# Side-chain changes in a minibinder against an HPt domain

A surface that places oily side chains beside charged and polar ones sets a binder two tasks: excluding water from the former while supplying partners for the latter. The helical site on this HPt domain-containing protein from Oceanospirillaceae is such a surface. All structures and binding outcomes here are computed, and none comes from an assay.

Target sequence: MSKLHNPSVVDNLKQLIGEEKFSIILSSSRASLEGILSELKTAYTSADHETMRRAAHSIKSSVGNYGADPVSQKAEELEHKYKAQDIANAATEIEELSQLVQALLVELEEYL

Starting 64-residue binder: MSEEVEKFFEFIKPQISSYDDVESLKDVQKQIDIILRLSGLEEDKELVKRVKEYVKKRKEKIEQ

This is the structural model for those sequences.
């Protein structure tokens, strides 16, 4: 069964900061990731390619605390596409990324 | 070096190494600063120095 997060990375983080502070970081991560995805969707509707690139970049960086390579690799792929102004499939791509982020957050809630 | 410091450093190394651009390293540094503060390790000056040097080394490799 494949995981979107890296269990070793999440276990190490939880050990470093404790369960209470891990809960706080996870809550903060959810709020941040949802805000970035909303910004990405809005930027797409206005064809604001630089904001789309920056939002994808921010998602890539934001999931690093969890070793979420599948999510970060997808975000990096989209960052490069949007830097090149390749947005022909962006509606589908943004939805896919949104689903990966949500699935990641569900996985991480099991550590609470 | 304490076990806690070693675990912290092993946590941040892969995150620093996974990026190939300076913009990403700036974001990672901000995340590391938050984790340092939350873990209570922010006052360990040797650890903070090692983190800064590791990030600097990665930045130099990117710019090579």
């Amino acid at each position: 069964m494949s995981k979107l997060h890296n269990p070793s990375v999440v276990d190490n983080l939880k050990q470093l900061i404790g369960e209470e502070k891990f809960s706080i970081i996870l809550s903060s991560s959810r709020a941040s990731l949802e805000g970035i995805l909303s910004e990405l969707k809005t930027a797409y509707t206005s064809a604001d390619h630089e904001t789309m690139r920056r939002a994808a970049h921010s998602i890539k960086s934001s999931v690093g605390n969890y070793g979420a390579d599948p999510v970060s690799q997808k975000a990096e792929e989209l960052e490069h596409k949007y830097k090149a102004q390749d947005i022909a499939n962006a509606a589908t791509e943004i939805e896919e990324l949104s689903q990966l982020v949500q699935a990641l957050l569900v996985e991480l809630e099991e550590y609470l | 070096m304490s076990e806690e410091v070693e675990k912290f450093f092993e946590f941040i190394k892969p995150q620093i190494s996974s990026y190939d651009d300076v913009e990403s390293l700036k974001d990672v540094q901000k995340q590391i600063d938050i984790i340092l503060r939350l873990s209570g390790l922010e006052e360990d000056k040797e650890l903070v120095k090692r983190v800064k040097e590791y990030v600097k080394k990665r930045k130099e490799k990117i710019e090579q």

The binder meets the target through its first two helices and the loop between them. Changes always refer to the binder, and target residues are identified as such. Each design is compared with the parent sequence, the best one up to that point.

## 1. Y19F and E23R

The binder carrying Y19F and E23R is predicted to bind less well than the parent sequence. No reliable pose emerges. Loop residue Y19 loses the hydroxyl available for its hydrogen bond to the target K60 backbone. On helix 2, E23 pairs with target R53, which an arginine would probably repel. Either change could be responsible.

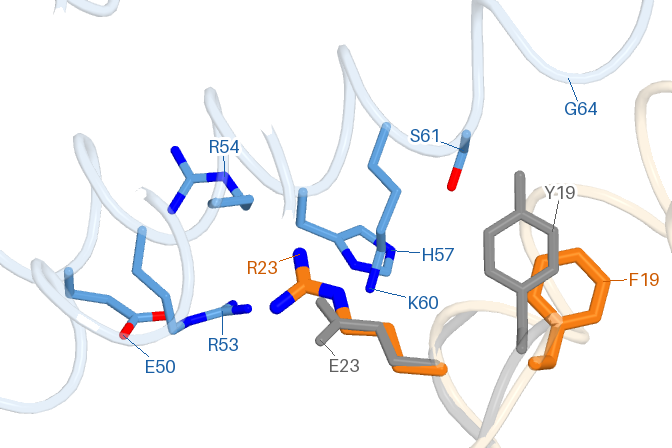
E23R and Y19F on the parent pose near target R53, H57 and K60, with old side chains gray, new ones orange and target residues blue. Each close-up shows one of several predicted models, with close polar atoms joined by dashes; the text follows the consensus of the predictions, so the two can differ.

## 2. K7M, D27E and S39W

K7M, D27E and S39W together flag a large predicted affinity loss. In the parent, K7 hydrogen-bonds to target Q15, D27 to target H57 and S61, and S39 rests against target L16. Methionine removes a donor, glutamate lengthens the acid's reach and tryptophan adds considerable bulk, but the placement is too uncertain to show which matters.

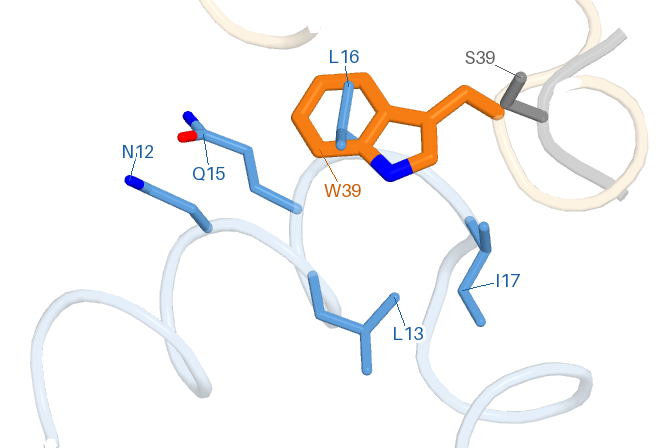
S39W on the parent pose near target L13, L16 and I17.

## 3. K7E, F8V and Q31I

The computed effect of K7E, F8V and Q31I is to weaken binding greatly. The complex has no dependable geometry. The changes reverse a charge beside target Q15, shrink the side chain covering target L16 and remove the amide bonded to the target S61 backbone. Two also put β-branched residues into helices, which may add a cost.

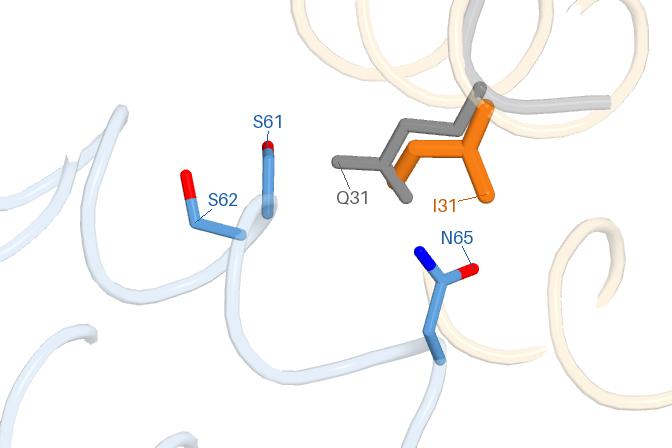
Q31I on the parent pose near target S61, S62 and N65.

## 4. Q31Y

With Q31Y, the binder is predicted to far outperform the parent sequence. This helix 2 position trades its hydrogen bond to the target S61 backbone for packing against target N65. A broad ring plausibly covers this surface better than a flexible amide. Binder F11 shifts from target V9 and N65 toward N12, and binder K7 loses its hydrogen bond. Q31Y is carried forward.

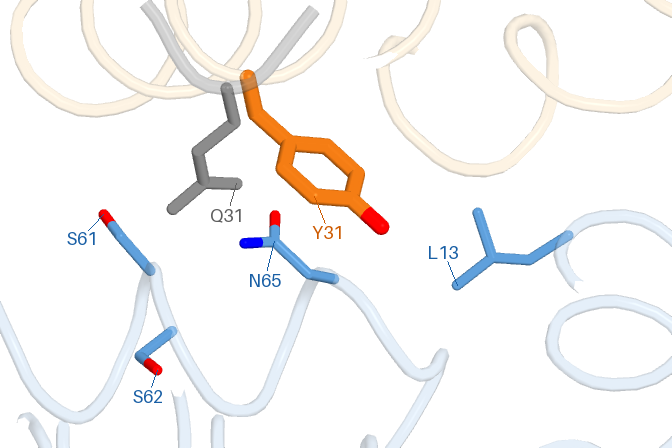
Q31Y with target L13, S61, S62 and N65.

## 5. D21L and E23A

For D21L with E23A, the prediction is a steep drop in affinity. Loop residue D21 forms a salt bridge with target K60, as E23 does with target R53. Neither replacement can pair with a charge, and leaving both basic residues without these partners may explain why no credible pose is found.

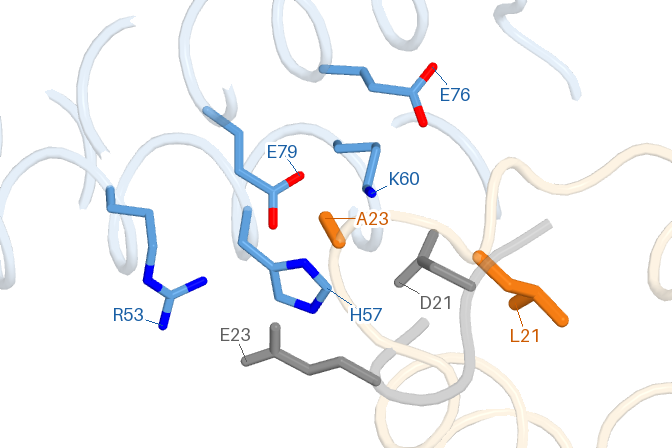
E23A and D21L on the parent pose near target R53, H57 and K60.

## 6. Q15L, S24G and I35W

Combining Q15L, S24G and I35W is expected to weaken binding severely. The parent's Q15 hydrogen-bonds to the target N65 backbone, S24 bonds to target K60, and I35 lies against target L13. Glycine may loosen helix 2 and tryptophan may crowd the interface, although the new contacts cannot be reliably assigned.

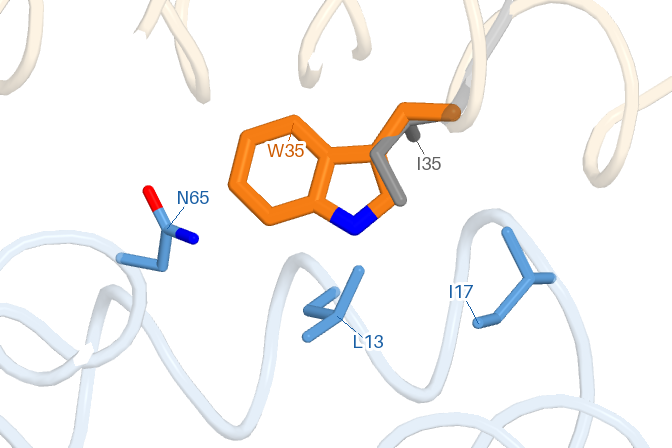
I35W on the parent pose near target L13, I17 and N65.

## 7. Q15L and S39A

A binder bearing Q15L and S39A surpasses the parent sequence in predicted binding. On helix 1, L15 exchanges a hydrogen bond for packing on target V9 and N65, and binder P14 also reaches V9. Where S39 only grazes target L16 and I17, alanine settles against L16. Both changes plausibly suit these nonpolar neighbours, and both are kept. Q15L alone is therefore unlikely to explain design 6.

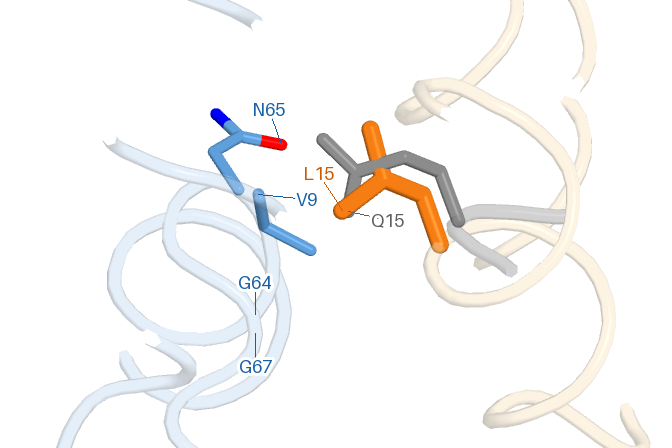
Q15L with target V9, G64 and N65.

## 8. Y19Q, S24W and Y31T

Y19Q, S24W and Y31T signal a major loss of computed affinity. The binder cannot be placed with confidence. It gives up the rings lying against target K60 and N65, while a bulky indole replaces the small serine bonded to K60. Losing Y31 is a plausible cost given design 4, but it is not isolated here.

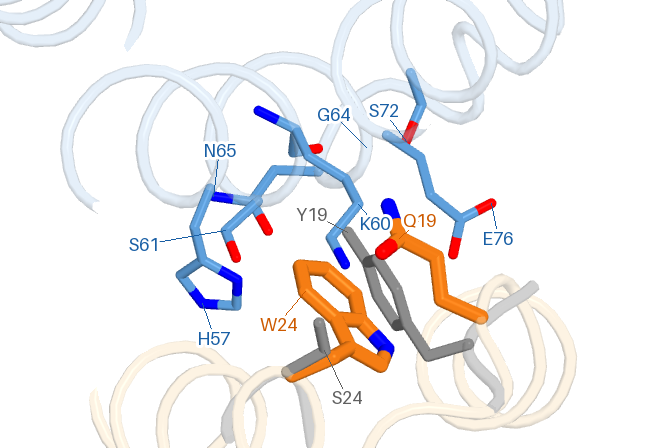
Y19Q and S24W on the parent pose near target H57, K60 and S61.

## 9. F11Y and L38V

The modelled result of F11Y and L38V is much weaker binding. Y11 retains target N12, L13 and L16 but loses V9, as do binder P14 and L15. V38 keeps leucine's contacts with target I17, K21 and I25, and binder Y19 gains hydrogen bonds to target N65. Withdrawal from V9 may contribute, but the contacts do not account for so large a decline.

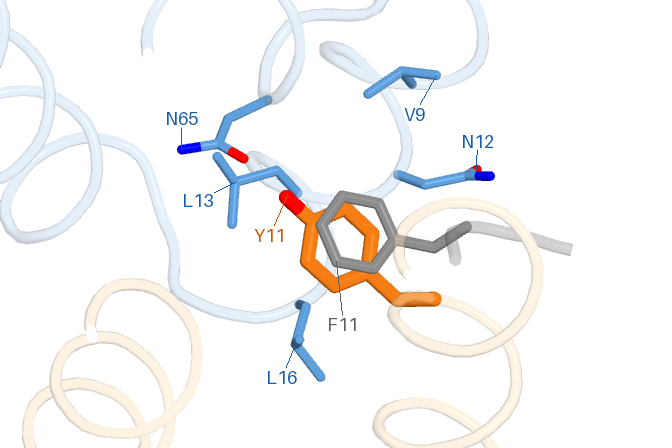
F11Y with target V9, N12, L13 and L16.

## 10. E10D, D27Y and A39V

Carrying E10D, D27Y and A39V, the binder is predicted to fall far short of the parent sequence. Y27 abandons aspartate's hydrogen bonds to target H57 and S61 for one to S58, suggesting that a short carboxylate fits this polar spot better. D10 loses a marginal contact with target N12, and V39 moves from target L16 to I17. Binder P14 and L15 again leave target V9.

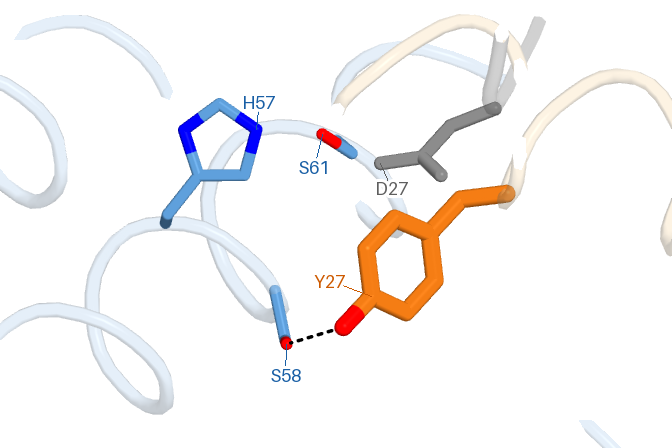
D27Y with target H57, S58 and S61.

## 11. F8M, Y19V and L38V

F8M, Y19V and L38V register as a predicted affinity gain. M8 still covers target L16, while V38 trades target I17 for I24 and stays against K21 and I25. V19 makes no lasting contact, so the tyrosine's backbone hydrogen bonds appear dispensable here. Binder P14 and L15 lose their packing, including on target V9, which makes that loss a doubtful explanation for designs 9 and 10. The contacts give no clear reason for the gain. All three changes are retained.

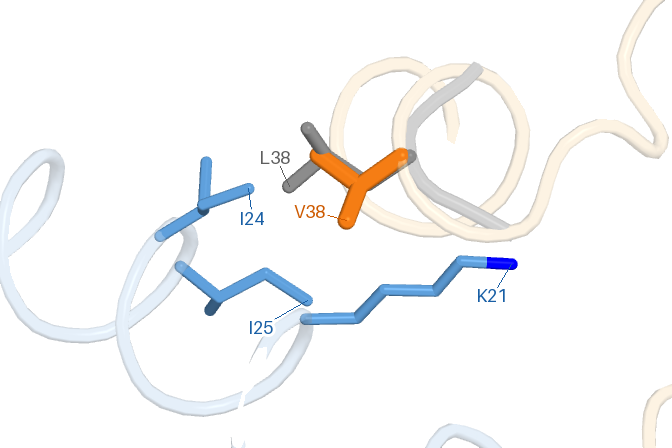
L38V with target K21, I24 and I25, the old binder laid onto the new pose.

## 12. E23Y and V38D

Introducing E23Y and V38D is computed to weaken binding sharply. No trustworthy pose remains. Tyrosine cannot reproduce the salt bridge to target R53, and aspartate brings charge to the hydrophobic patch at target I24 and I25. Nearby target K21 may be unable to repay the cost of stripping water from that carboxylate.

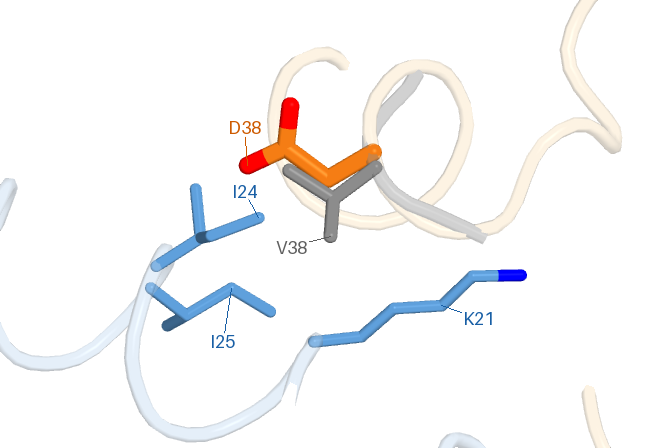
V38D on the parent pose near target K21, I24 and I25.

## 13. V55A and K59R

The binder with V55A and K59R roughly matches the parent sequence in predicted binding. Both positions lie on helix 3 and make no persistent target contact before or after, which probably explains the indifference. Binder Y31 picks up target I25 without evident benefit, and the parent is unchanged.

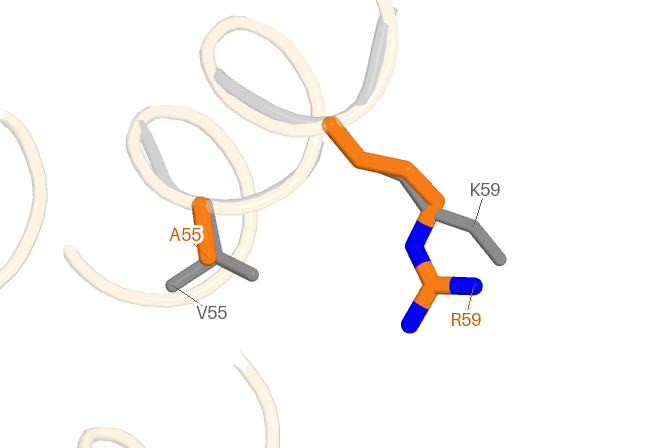
V55A and K59R, with no target residue close enough to be drawn.

## 14. F11Y, I35P and A39V

F11Y, I35P and A39V flag a heavy loss of modelled affinity. The pose is unresolved. In the parent, F11 sits against target N12, L13 and L16, I35 against target I25, and A39 at the fringe of target I17 and K21. Proline lacks the backbone NH needed within a helix, so distortion of helix 2 is a likely, though unproven, cause.

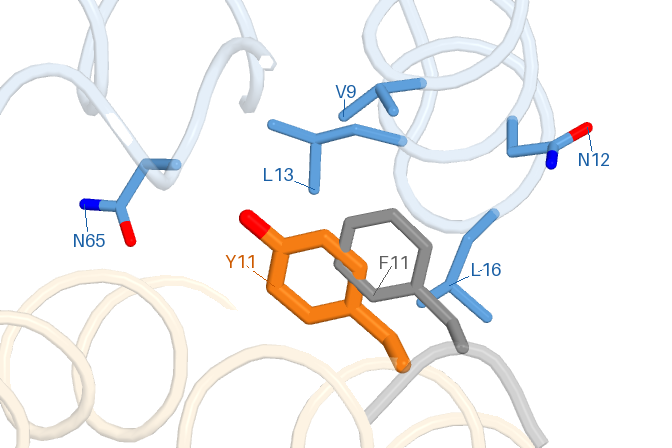
F11Y with target V9, N12, L13 and L16.

## 15. E23N

The predicted effect of E23N is to weaken binding greatly. Asparagine still touches target H57 but loses the salt bridge to target R53, and binder D27 loses its hydrogen bond to H57. Relief from the like charge of target E79 apparently does not compensate. This single change argues for glutamate's charge and reach, consistent with designs 1, 5 and 12.

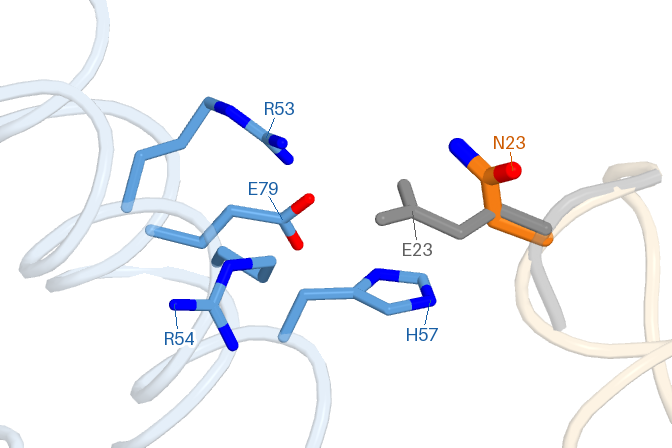
E23N with target R53, R54, H57 and E79.

## 16. Y31Q and I34R

With Y31Q and I34R, the binder is expected to underperform the parent sequence. Q31 hydrogen-bonds to target N65 instead of packing against it. Whereas I34 only skims target I25 and S28, R34 contacts both and hydrogen-bonds to S28 and the I25 backbone. The added bonds may not offset losing the ring, in line with design 4.

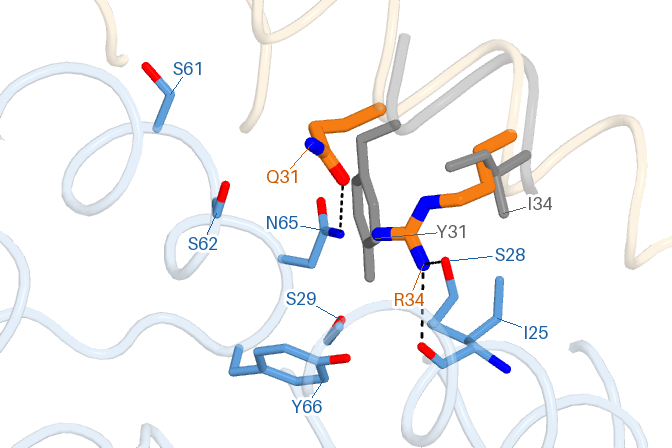
Y31Q and I34R with target I25, S28, S61 and N65.

## 17. F11Y and I34L

For F11Y with I34L, the calculation indicates higher affinity. Y11 keeps target N12, L13 and L16, adds packing on V9 and hydrogen-bonds to the V9 backbone. L34 makes fuller contact with target I25 and S28, and binder Y31 also reaches I25. The hydroxyl has a partner that it lacks in design 9, suggesting that its value depends on the surrounding sequence. Both changes are adopted.

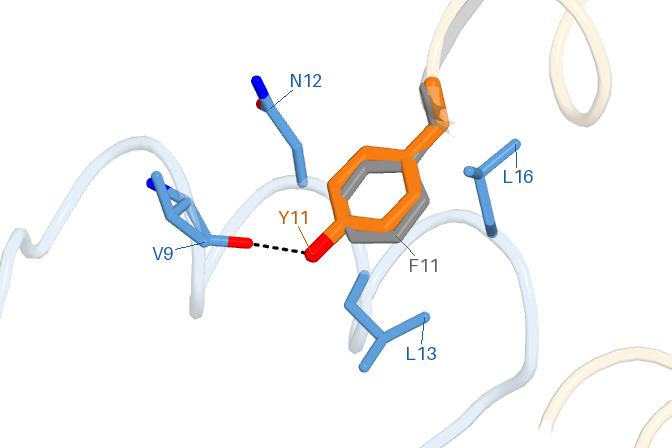
F11Y with target V9, N12, L13 and L16.

## 18. Y11F and V38A

Together, Y11F and V38A are predicted to weaken binding. F11 touches the same residues but loses the hydrogen bond to target V9. A38 contacts target I17 and K21, leaving I24 and I25. Binder Y31 also loses target I25, and binder L34 loses target S28. The missing hydroxyl and the thinner packing could each contribute.

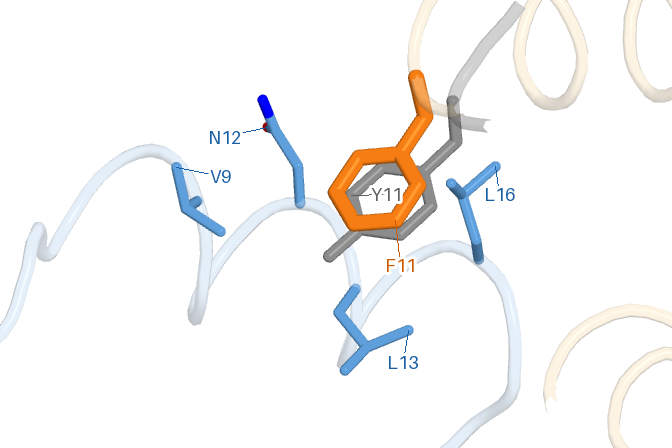
Y11F with target V9, N12, L13 and L16.

## The resulting binder

Design 17 is the best overall, with a confidently modelled interface and far better predicted binding than the start. It carries F8M, F11Y, Q15L, Y19V, Q31Y, I34L, L38V and S39A.

Final sequence: MSEEVEKMFEYIKPLISSVDDVESLKDVQKYIDLILRVAGLEEDKELVKRVKEYVKKRKEKIEQ

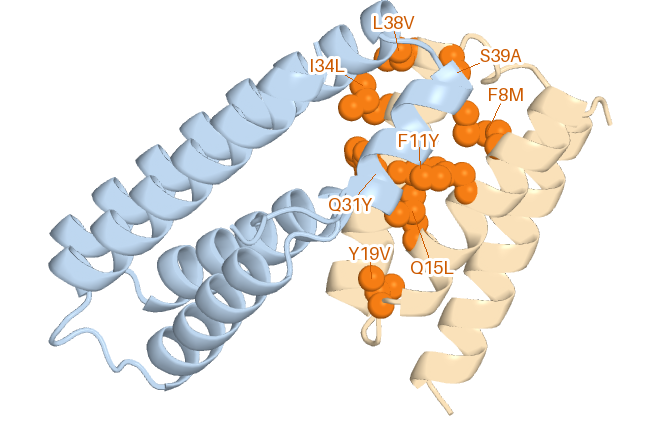
The final complex, with the target pale blue, the binder pale orange and side chains that differ from the start as orange spheres.

## What the predictions favor

The clearest preferences, each tested by a single change, are glutamate at binder position 23, pairing with target R53, and tyrosine at 31, lying against target N65 and I25. Aspartate at 27 appears well suited to target H57 and S61.

The remaining evidence comes from combined changes. On helix 1, the predictions favor a nonpolar residue at 8 over target L16 and an aromatic ring at 11 against target V9, N12, L13 and L16, with tyrosine suitable when its hydroxyl reaches the V9 backbone. On helix 2, they favor the aliphatic L34, I35 and V38, which surround target I25 and extend to S28, L13 and I24.

They argue against removing or reversing the charge at 23 and, less directly, against aspartate or alanine at 38, proline at 35, and tryptophan at 24, 35 or 39. Extra hydrogen bonds do not by themselves ensure better predicted binding.